A tryptophan on a strand of the target, a DUF6881 domain-containing protein from Xanthomonas, marked a site that also held a hydrophobic patch and several glutamates. All structures and outcomes described here were predicted by a model, and none was measured.

Target: MKYIDVEWKHQNIDEPTRLVLELDHHRCEIRKLEFFLDGKVGFATRHINSPGTELSSTAIPPLAEVNQSSEFNGVCISAQIFESLWAAHAPVKA

Starting nanobody: QVQLQESGGGLVQAGGSLRLSCAASGSINTFWTRGWYRQAPGKEREFVAAISFFRGPRYADSVKGRFTISRDNAKNTVYLQMNSLKPEDTAVYYCAVSEFLDEGSGYWGQGTQVTVSS

This is the structural model for those sequences.
């Protein structure tokens, strides 16, 4: 598993400004957090998600390629950091 | 320069299906949103579906459950699978590529006619 934290530089209230992703060995999204300008946080898994946030079906290119676009700044993060963010923002299990 | 070319439109009976394709020529930002919009005669252009690189697909309420958007990055192509078509789906369908769902600074195709007969 790989974990990345991607800043998306823009001022659009309807799009996230930060995406925190858990990726499988094929770089496909498994879990996702989306952070918005108004402080809302969306989450998604393969089974449940908050309204307006869903997993992408597209494999994520290497961060070096992502970071060639001036609107993005992505970094690798540890599993521990990811799980801390997930625990803070993901749903309480039913 | 980027050119978008829609295809797959046509005449279909209500309840039928069509698959639209939009191929891009030229270099476009991989991470920009791909979308479909439609315009019926005498009406404003309306959002149908979009797919972002980092975000999942999104749909207008009127097509949710019937239409599916997908993309093939290797072919630089976006698709719209339209099932259970209704006469009110009759419109010119436009492919768009932009940074966000709003159309401010994006690219547009020429449109493909979809006609659904009752």

Numbering is sequential along each chain and follows no antibody scheme. At the start, the binder's CDR3 laid Phe100 against that tryptophan, Trp8. In CDR2, Phe54 sat among target Leu19, Leu21, Ile60, Val66 and Phe72, while Arg55 formed salt bridges with target Glu15 and Glu34.

## Mutant 1

Asparagine 29 to serine, arginine 55 to glycine, glycine 56 to proline and proline 57 to isoleucine together came out behind the start in the prediction. No reliable pose emerged. Glycine could not supply Arg55's salt bridges, a plausible cost that this combination did not isolate.

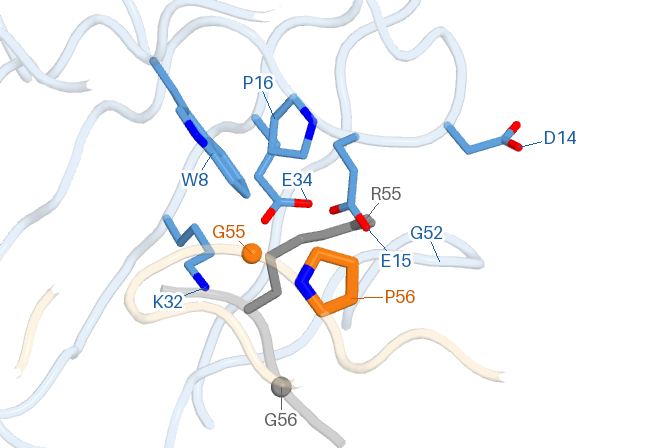
Arginine 55 to glycine and glycine 56 to proline, with old side chains gray, new ones orange, and target residues including Glu15 and Glu34 blue. Throughout, dashed lines are the polar contacts of just the one model drawn; a bond that most other predictions lack is treated as absent in the text.

## Mutant 2

Glycine 56 to leucine, alone, also fell behind. This CDR2 glycine had only grazed target Lys32 and Glu54 through Ser56. The mutant could not be placed with confidence; perhaps leucine crowded the loop or restricted its backbone.

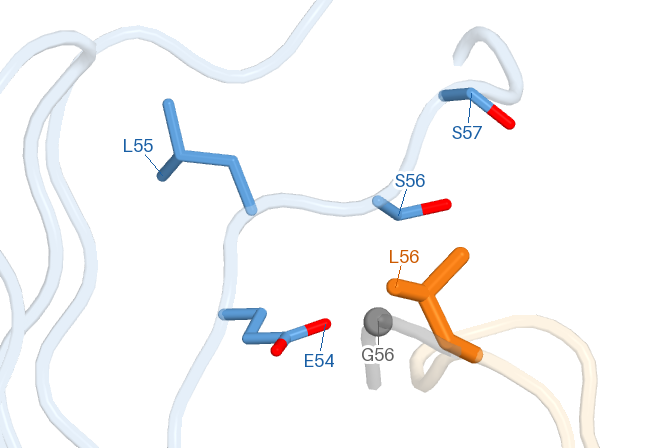
Glycine 56 to leucine beside target Glu54, Leu55 and Ser56.

## Mutant 3

The prediction put proline 57 to isoleucine behind the start. Proline had made only glancing contact with target Glu54, and the new pose was uncertain, so contacts did not explain the loss.

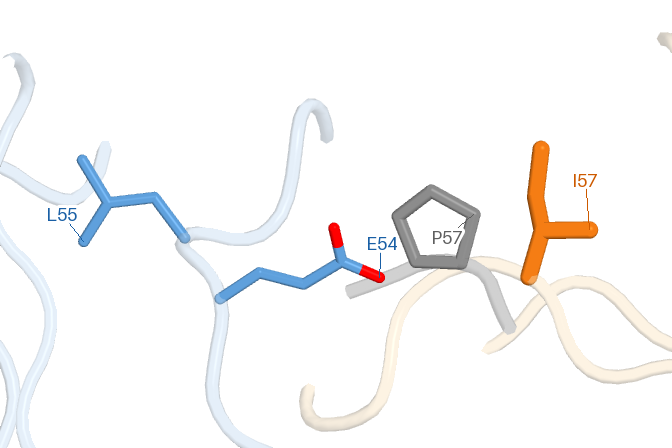
Proline 57 to isoleucine near target Glu54 and Leu55.

## Mutant 4

Glycine 56 to proline with leucine 101 to valine came out behind. Leu101, in CDR3, had merely brushed target Glu15, and Gly56 was similarly peripheral. With no dependable pose, the cause remained open.

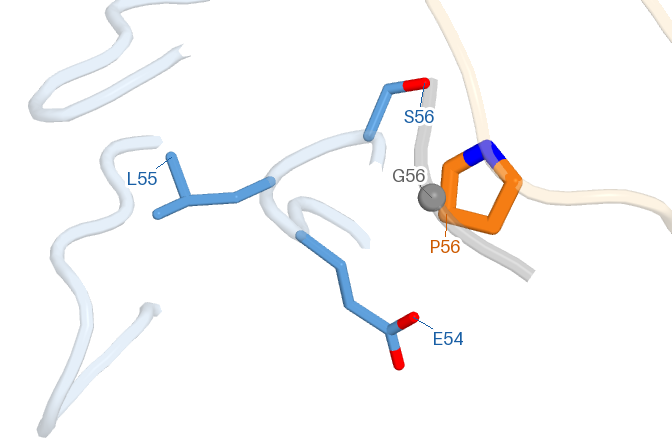
Glycine 56 to proline beside target Glu54, Leu55 and Ser56.

## Mutant 5

Phenylalanine 31 to tyrosine, phenylalanine 54 to tyrosine, arginine 55 to lysine and phenylalanine 100 to isoleucine landed far behind, leaving the start as the running best. Phe31 in CDR1 and Phe54 had both rested on target Val66 and Phe72. Burying hydroxyl groups there may have been costly, but the pose was unresolved and the residues facing target Glu34 and Trp8 had changed too.

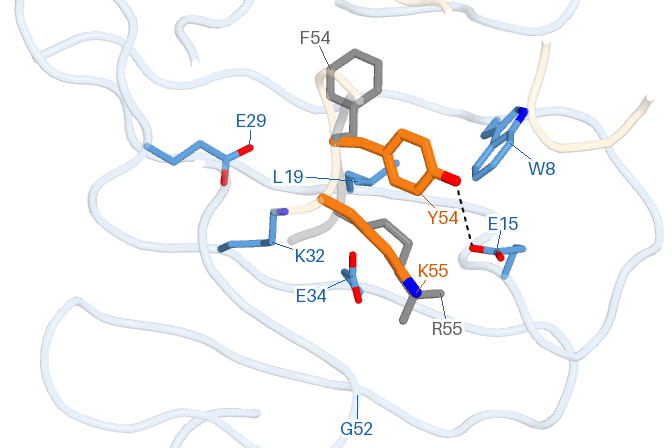
Phenylalanine 54 to tyrosine and arginine 55 to lysine, with target Glu15, Leu19 and Glu34.

## Mutant 6

Phenylalanine 53 to leucine with glycine 56 to proline came out ahead and became the running best. Phe53 had lain against target Thr58, Ile60 and Pro61. Leucine kept the latter pair and reached target Val66 and Phe72, suggesting that a smaller, branched side chain suited the hydrophobic patch. Pro56 rested on target Glu54.

In CDR1, Thr30 and Trp32 gained backbone hydrogen bonds to target Ser69 and Glu71, respectively, while Phe31 lost much of its packing. Pro56 had appeared in losing combinations before, and neither substitution was tested alone.

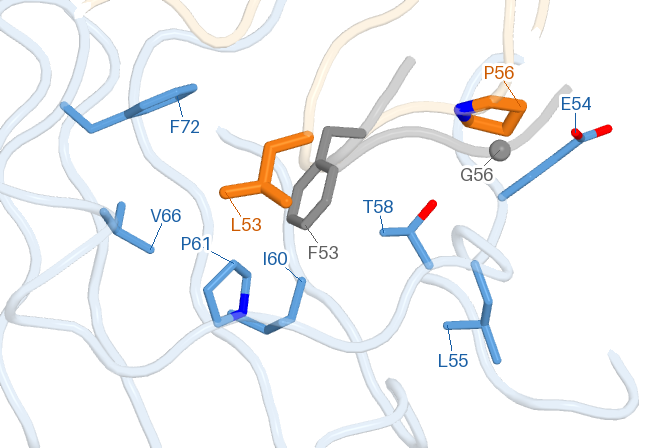
Phenylalanine 53 to leucine and glycine 56 to proline, with target Glu54, Ile60, Val66 and Phe72.

## Mutant 7

Arginine 58 to serine plus leucine 101 to isoleucine finished behind the new running best. Arg58's salt bridge to target Glu15 disappeared. In a shifted pose, position 101 went from no lasting contact to lying against target Trp8, His10, Asn12 and Glu15, but the recently gained CDR1 hydrogen bonds were lost. The new packing apparently did not compensate.

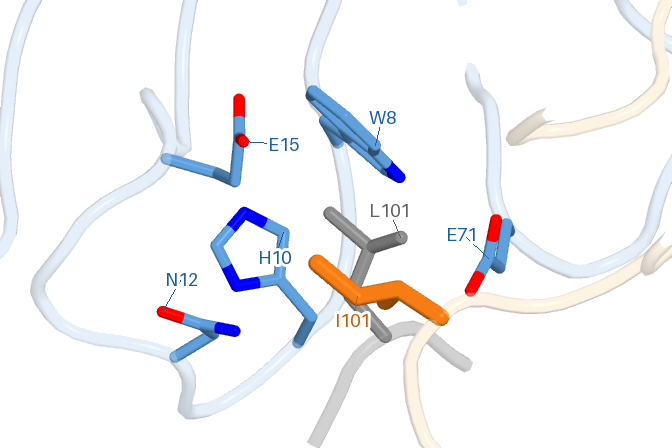
Leucine 101 to isoleucine with target Trp8, His10, Asn12 and Glu15.

## Mutant 8

Threonine 30 to serine, tryptophan 32 to tyrosine, serine 52 to arginine and arginine 58 to glutamate moved ahead in the prediction, and all were carried forward. The pose shifted. Ser30 settled against target Val66, Gln68 and Ser69, replacing threonine's backbone hydrogen bond. Tyr32 met target Trp8, whereas tryptophan had faced Pro61, Glu65 and Phe72. Binder Ser27 and Asn29 gained hydrogen bonds to target Glu65.

In CDR2, position 52 lost its contact with target Trp8 and position 58 its salt bridge, which was therefore dispensable here. The CDR1 rearrangement may have supplied the gain, though no single substitution could be credited.

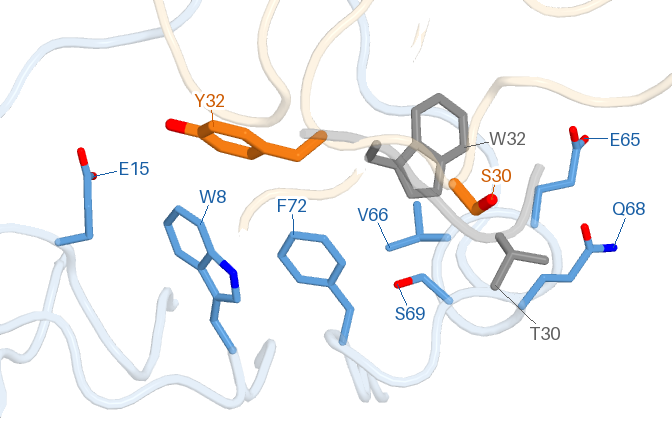
Tryptophan 32 to tyrosine and threonine 30 to serine, with target Trp8, Val66, Gln68 and Ser69.

## Mutant 9

Serine 27 to arginine, asparagine 29 to glutamate, isoleucine 51 to leucine and arginine 55 to proline fell far behind. No trustworthy pose remained. Proline could not reproduce Arg55's salt bridges, and Glu29 may have repelled target Glu65, its predecessor's partner. Ile51's contact with target Thr58 was also at risk.

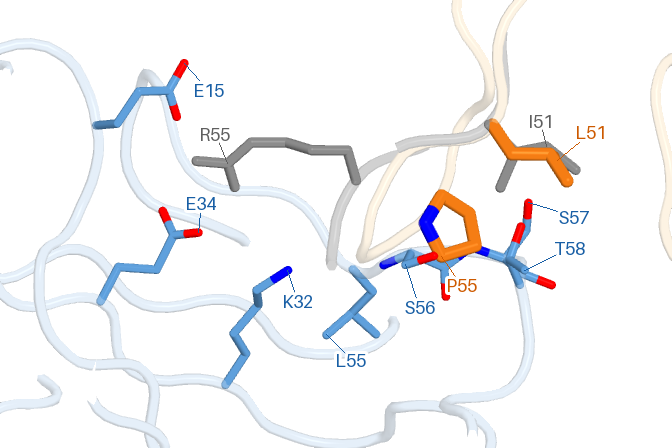
Arginine 55 to proline and isoleucine 51 to leucine, overlaid on the earlier pose, with target Glu15, Glu34 and Thr58.

## Mutant 10

The prediction placed serine 27 to phenylalanine, arginine 55 to threonine, glutamate 99 to tyrosine and aspartate 102 to histidine far behind. The CDR3 substitutions removed negative charges near target Glu71, but any relief was probably outweighed by losing the side chains that engaged target Glu65, Glu15 and Glu34. The pose was too uncertain to check.

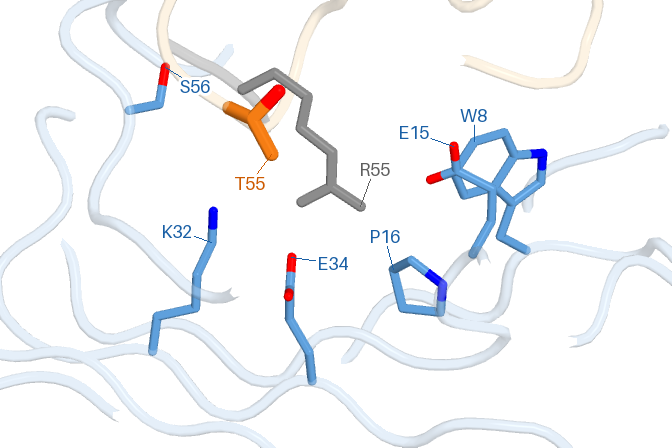
Arginine 55 to threonine near target Glu15, Pro16 and Glu34.

## Mutant 11

Serine 27 to valine and asparagine 29 to alanine came out behind. Both original residues had hydrogen-bonded to target Glu65, which nonpolar side chains cannot do. Val27 made no stable contact and Ala29 only skimmed that glutamate. As the pose moved, binder Ser30 lost its packing, although Arg52 gained a salt bridge to target Glu15. Polar groups seemed to help seat CDR1.

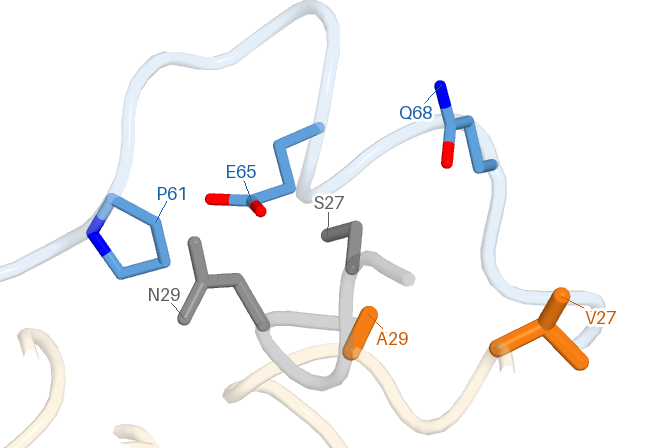
Asparagine 29 to alanine and serine 27 to valine near target Pro61, Glu65 and Gln68.

## Mutant 12

Asparagine 29 to serine, proline 56 to glycine, phenylalanine 100 to threonine and leucine 101 to proline dropped far behind. The complex could not be modelled confidently. Threonine offered much less surface than phenylalanine for target Trp8 and His10, and proline, lacking an amide hydrogen, may have disrupted CDR3's backbone bonding to target Glu71. The other substitutions could also have contributed.

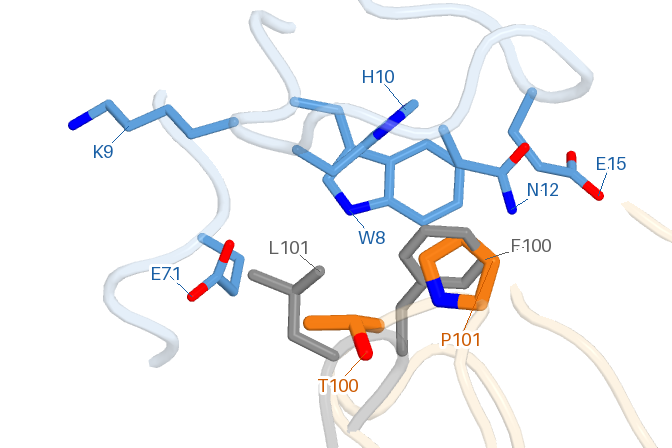
Phenylalanine 100 to threonine and leucine 101 to proline, with target Trp8, His10 and Glu71.

## Mutant 13

With serine 30 to aspartate and arginine 55 to tyrosine, the design ended far behind. Ser30 had fitted against target Val66, Gln68 and Ser69. Adding a negative charge there while removing the positive charge facing target Glu15 and Glu34 likely suited this acidic site poorly, though no firm pose showed it.

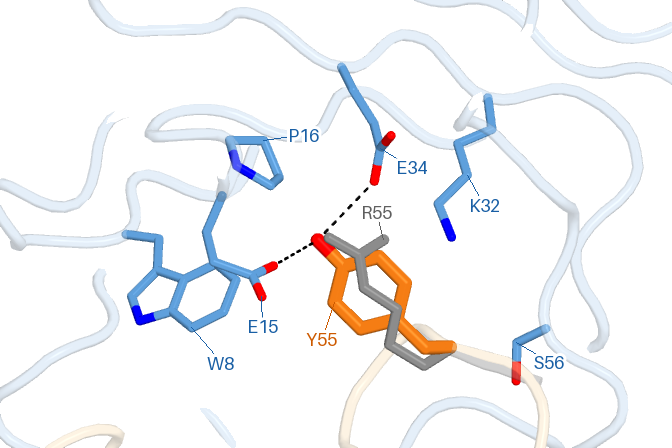
Arginine 55 to tyrosine near target Glu15, Lys32 and Glu34.

## Mutant 14

Serine 30 to lysine, tyrosine 32 to isoleucine, arginine 55 to tyrosine and proline 57 to glutamate also came out far behind. Placement was again uncertain. Losing Arg55 was a recurring suspect, but this mutant also gave up the ring that Tyr32 had set against target Trp8.

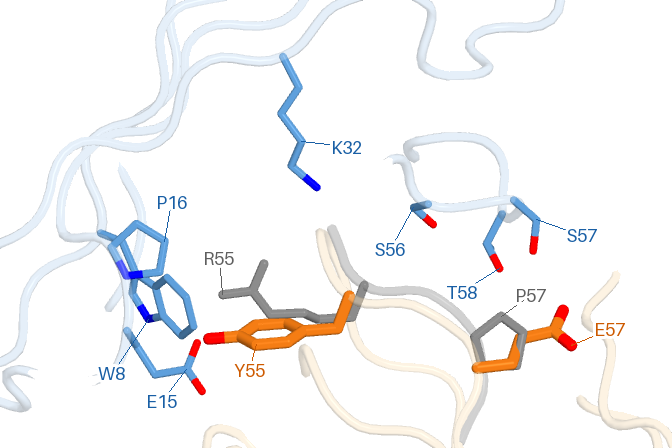
Arginine 55 to tyrosine and proline 57 to glutamate, overlaid on the earlier pose, with target Glu15, Ser57 and Thr58.

## Mutant 15

Asparagine 29 to tyrosine with phenylalanine 54 to methionine trailed far behind. Methionine kept phenylalanine's target partners, Val6, Leu19, Leu21, Ile60 and Phe72, though a flexible chain may have filled the space less well. Tyr29 left target Pro61 and Glu65 for Gln68, and in the shifted pose binder Ser27, Ser30 and Tyr32 lost contacts. Either substitution could have been responsible.

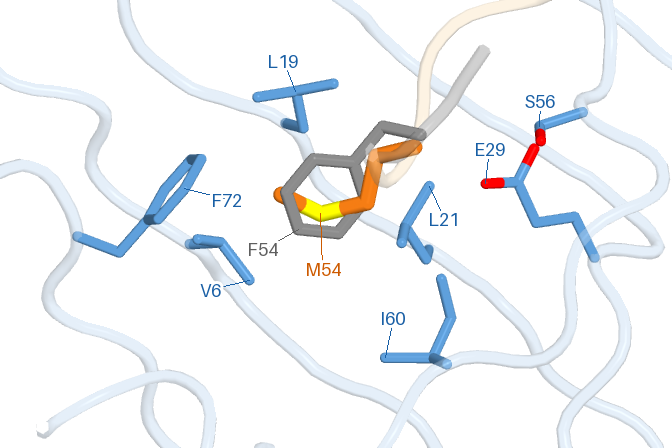
Phenylalanine 54 to methionine among target Val6, Leu19, Leu21, Ile60 and Phe72.

## Mutant 16

Asparagine 29 to aspartate, serine 30 to phenylalanine, tyrosine 32 to glycine and arginine 55 to lysine finished far behind in the prediction. Lysine preserved the salt bridges to target Glu15 and Glu34 but not the backbone hydrogen bond to target Ser56. The pose shifted and the substituted CDR1 residues largely disengaged, so keeping the charge at position 55 was not enough.

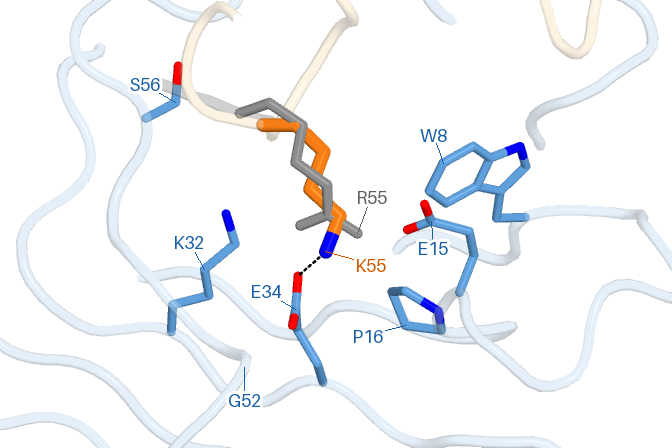
Arginine 55 to lysine with target Glu15, Glu34 and Ser56.

## Mutant 17

Proline 57 to isoleucine, alone, came out ahead and became the running best. Proline had only brushed target Ser57 and Thr58. Isoleucine lay against both and formed a backbone hydrogen bond to Ser57, plausibly helped by the amide hydrogen that proline lacks. Binder Arg55 gained a backbone-to-backbone bond with that serine and contact with target Pro16, while Tyr32 reached target Phe72. Binder Ser27 lost its hydrogen bond and Asn29 its packing.

The same substitution had fallen behind in mutant 3, when position 57 lay near target Glu54. Its value apparently depended on the intervening changes.

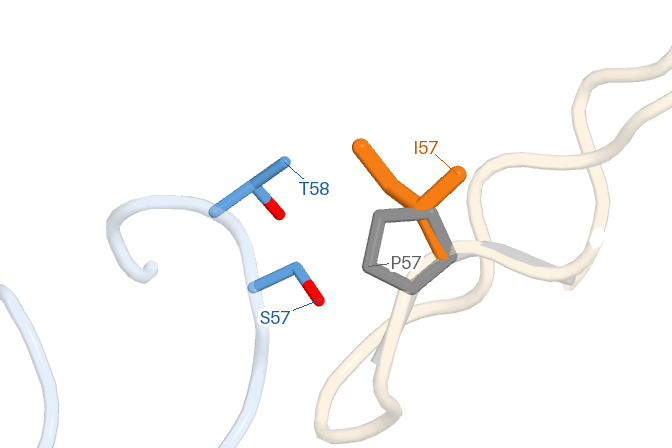
Proline 57 to isoleucine beside target Ser57 and Thr58.

## Mutant 18

Phenylalanine 100 to isoleucine came out behind. Isoleucine still touched target Trp8, His10 and Glu15 and kept the backbone bond to Glu71, but exchanged packing on Asn12 for Glu71. Binder Tyr32 left target Phe72 and hydrogen-bonded to Glu15. A flat ring probably matched the target's tryptophan and histidine better.

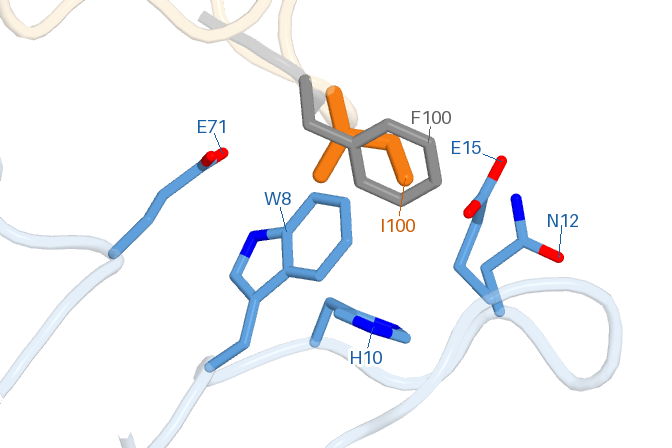
Phenylalanine 100 to isoleucine with target Trp8, His10, Asn12 and Glu71.

## What the predictions favored

Mutant 17 was the overall best, far ahead of the start and with a confidently predicted interface. It carried Ser30, Tyr32, Arg52, Leu53, Pro56, Ile57 and Glu58 as its substitutions.

Final nanobody: QVQLQESGGGLVQAGGSLRLSCAASGSINSFYTRGWYRQAPGKEREFVAAIRLFRPIEYADSVKGRFTISRDNAKNTVYLQMNSLKPEDTAVYYCAVSEFLDEGSGYWGQGTQVTVSS

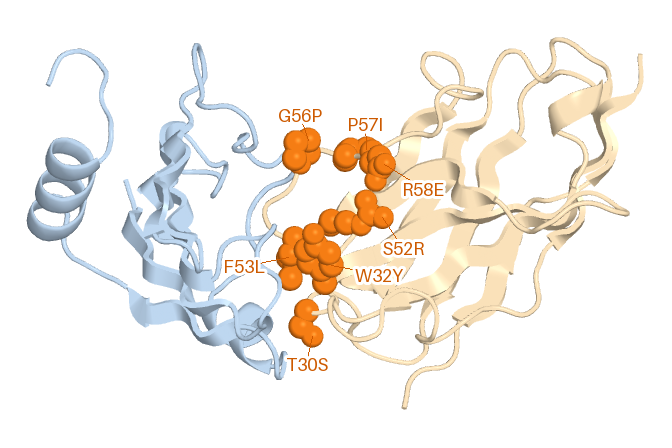
The final complex, with the target pale blue, the binder pale orange and side chains that differ from the start as orange spheres.

The predictions favored an interface centered on CDR2: hydrophobic Leu53 and Phe54 on the patch around target Phe72, and positively charged Arg55 pairing with target Glu15 and Glu34. Every mutant replacing Phe54 or Arg55 fell behind, although always with other substitutions present. Pro56 suited the final loop, as did Ile57 once it could lie along target Ser57 and Thr58.

On either side, they favored aromatic Phe100 and Tyr32 against target Trp8, with the clearest evidence for Phe100, and small, neutral polar residues at binder positions 29 and 30 facing target Glu65 through Ser69. They argued against removing those rings or Arg55's charge, putting bulky or charged residues at positions 29 and 30, and introducing proline where the CDR3 backbone bonded to target Glu71.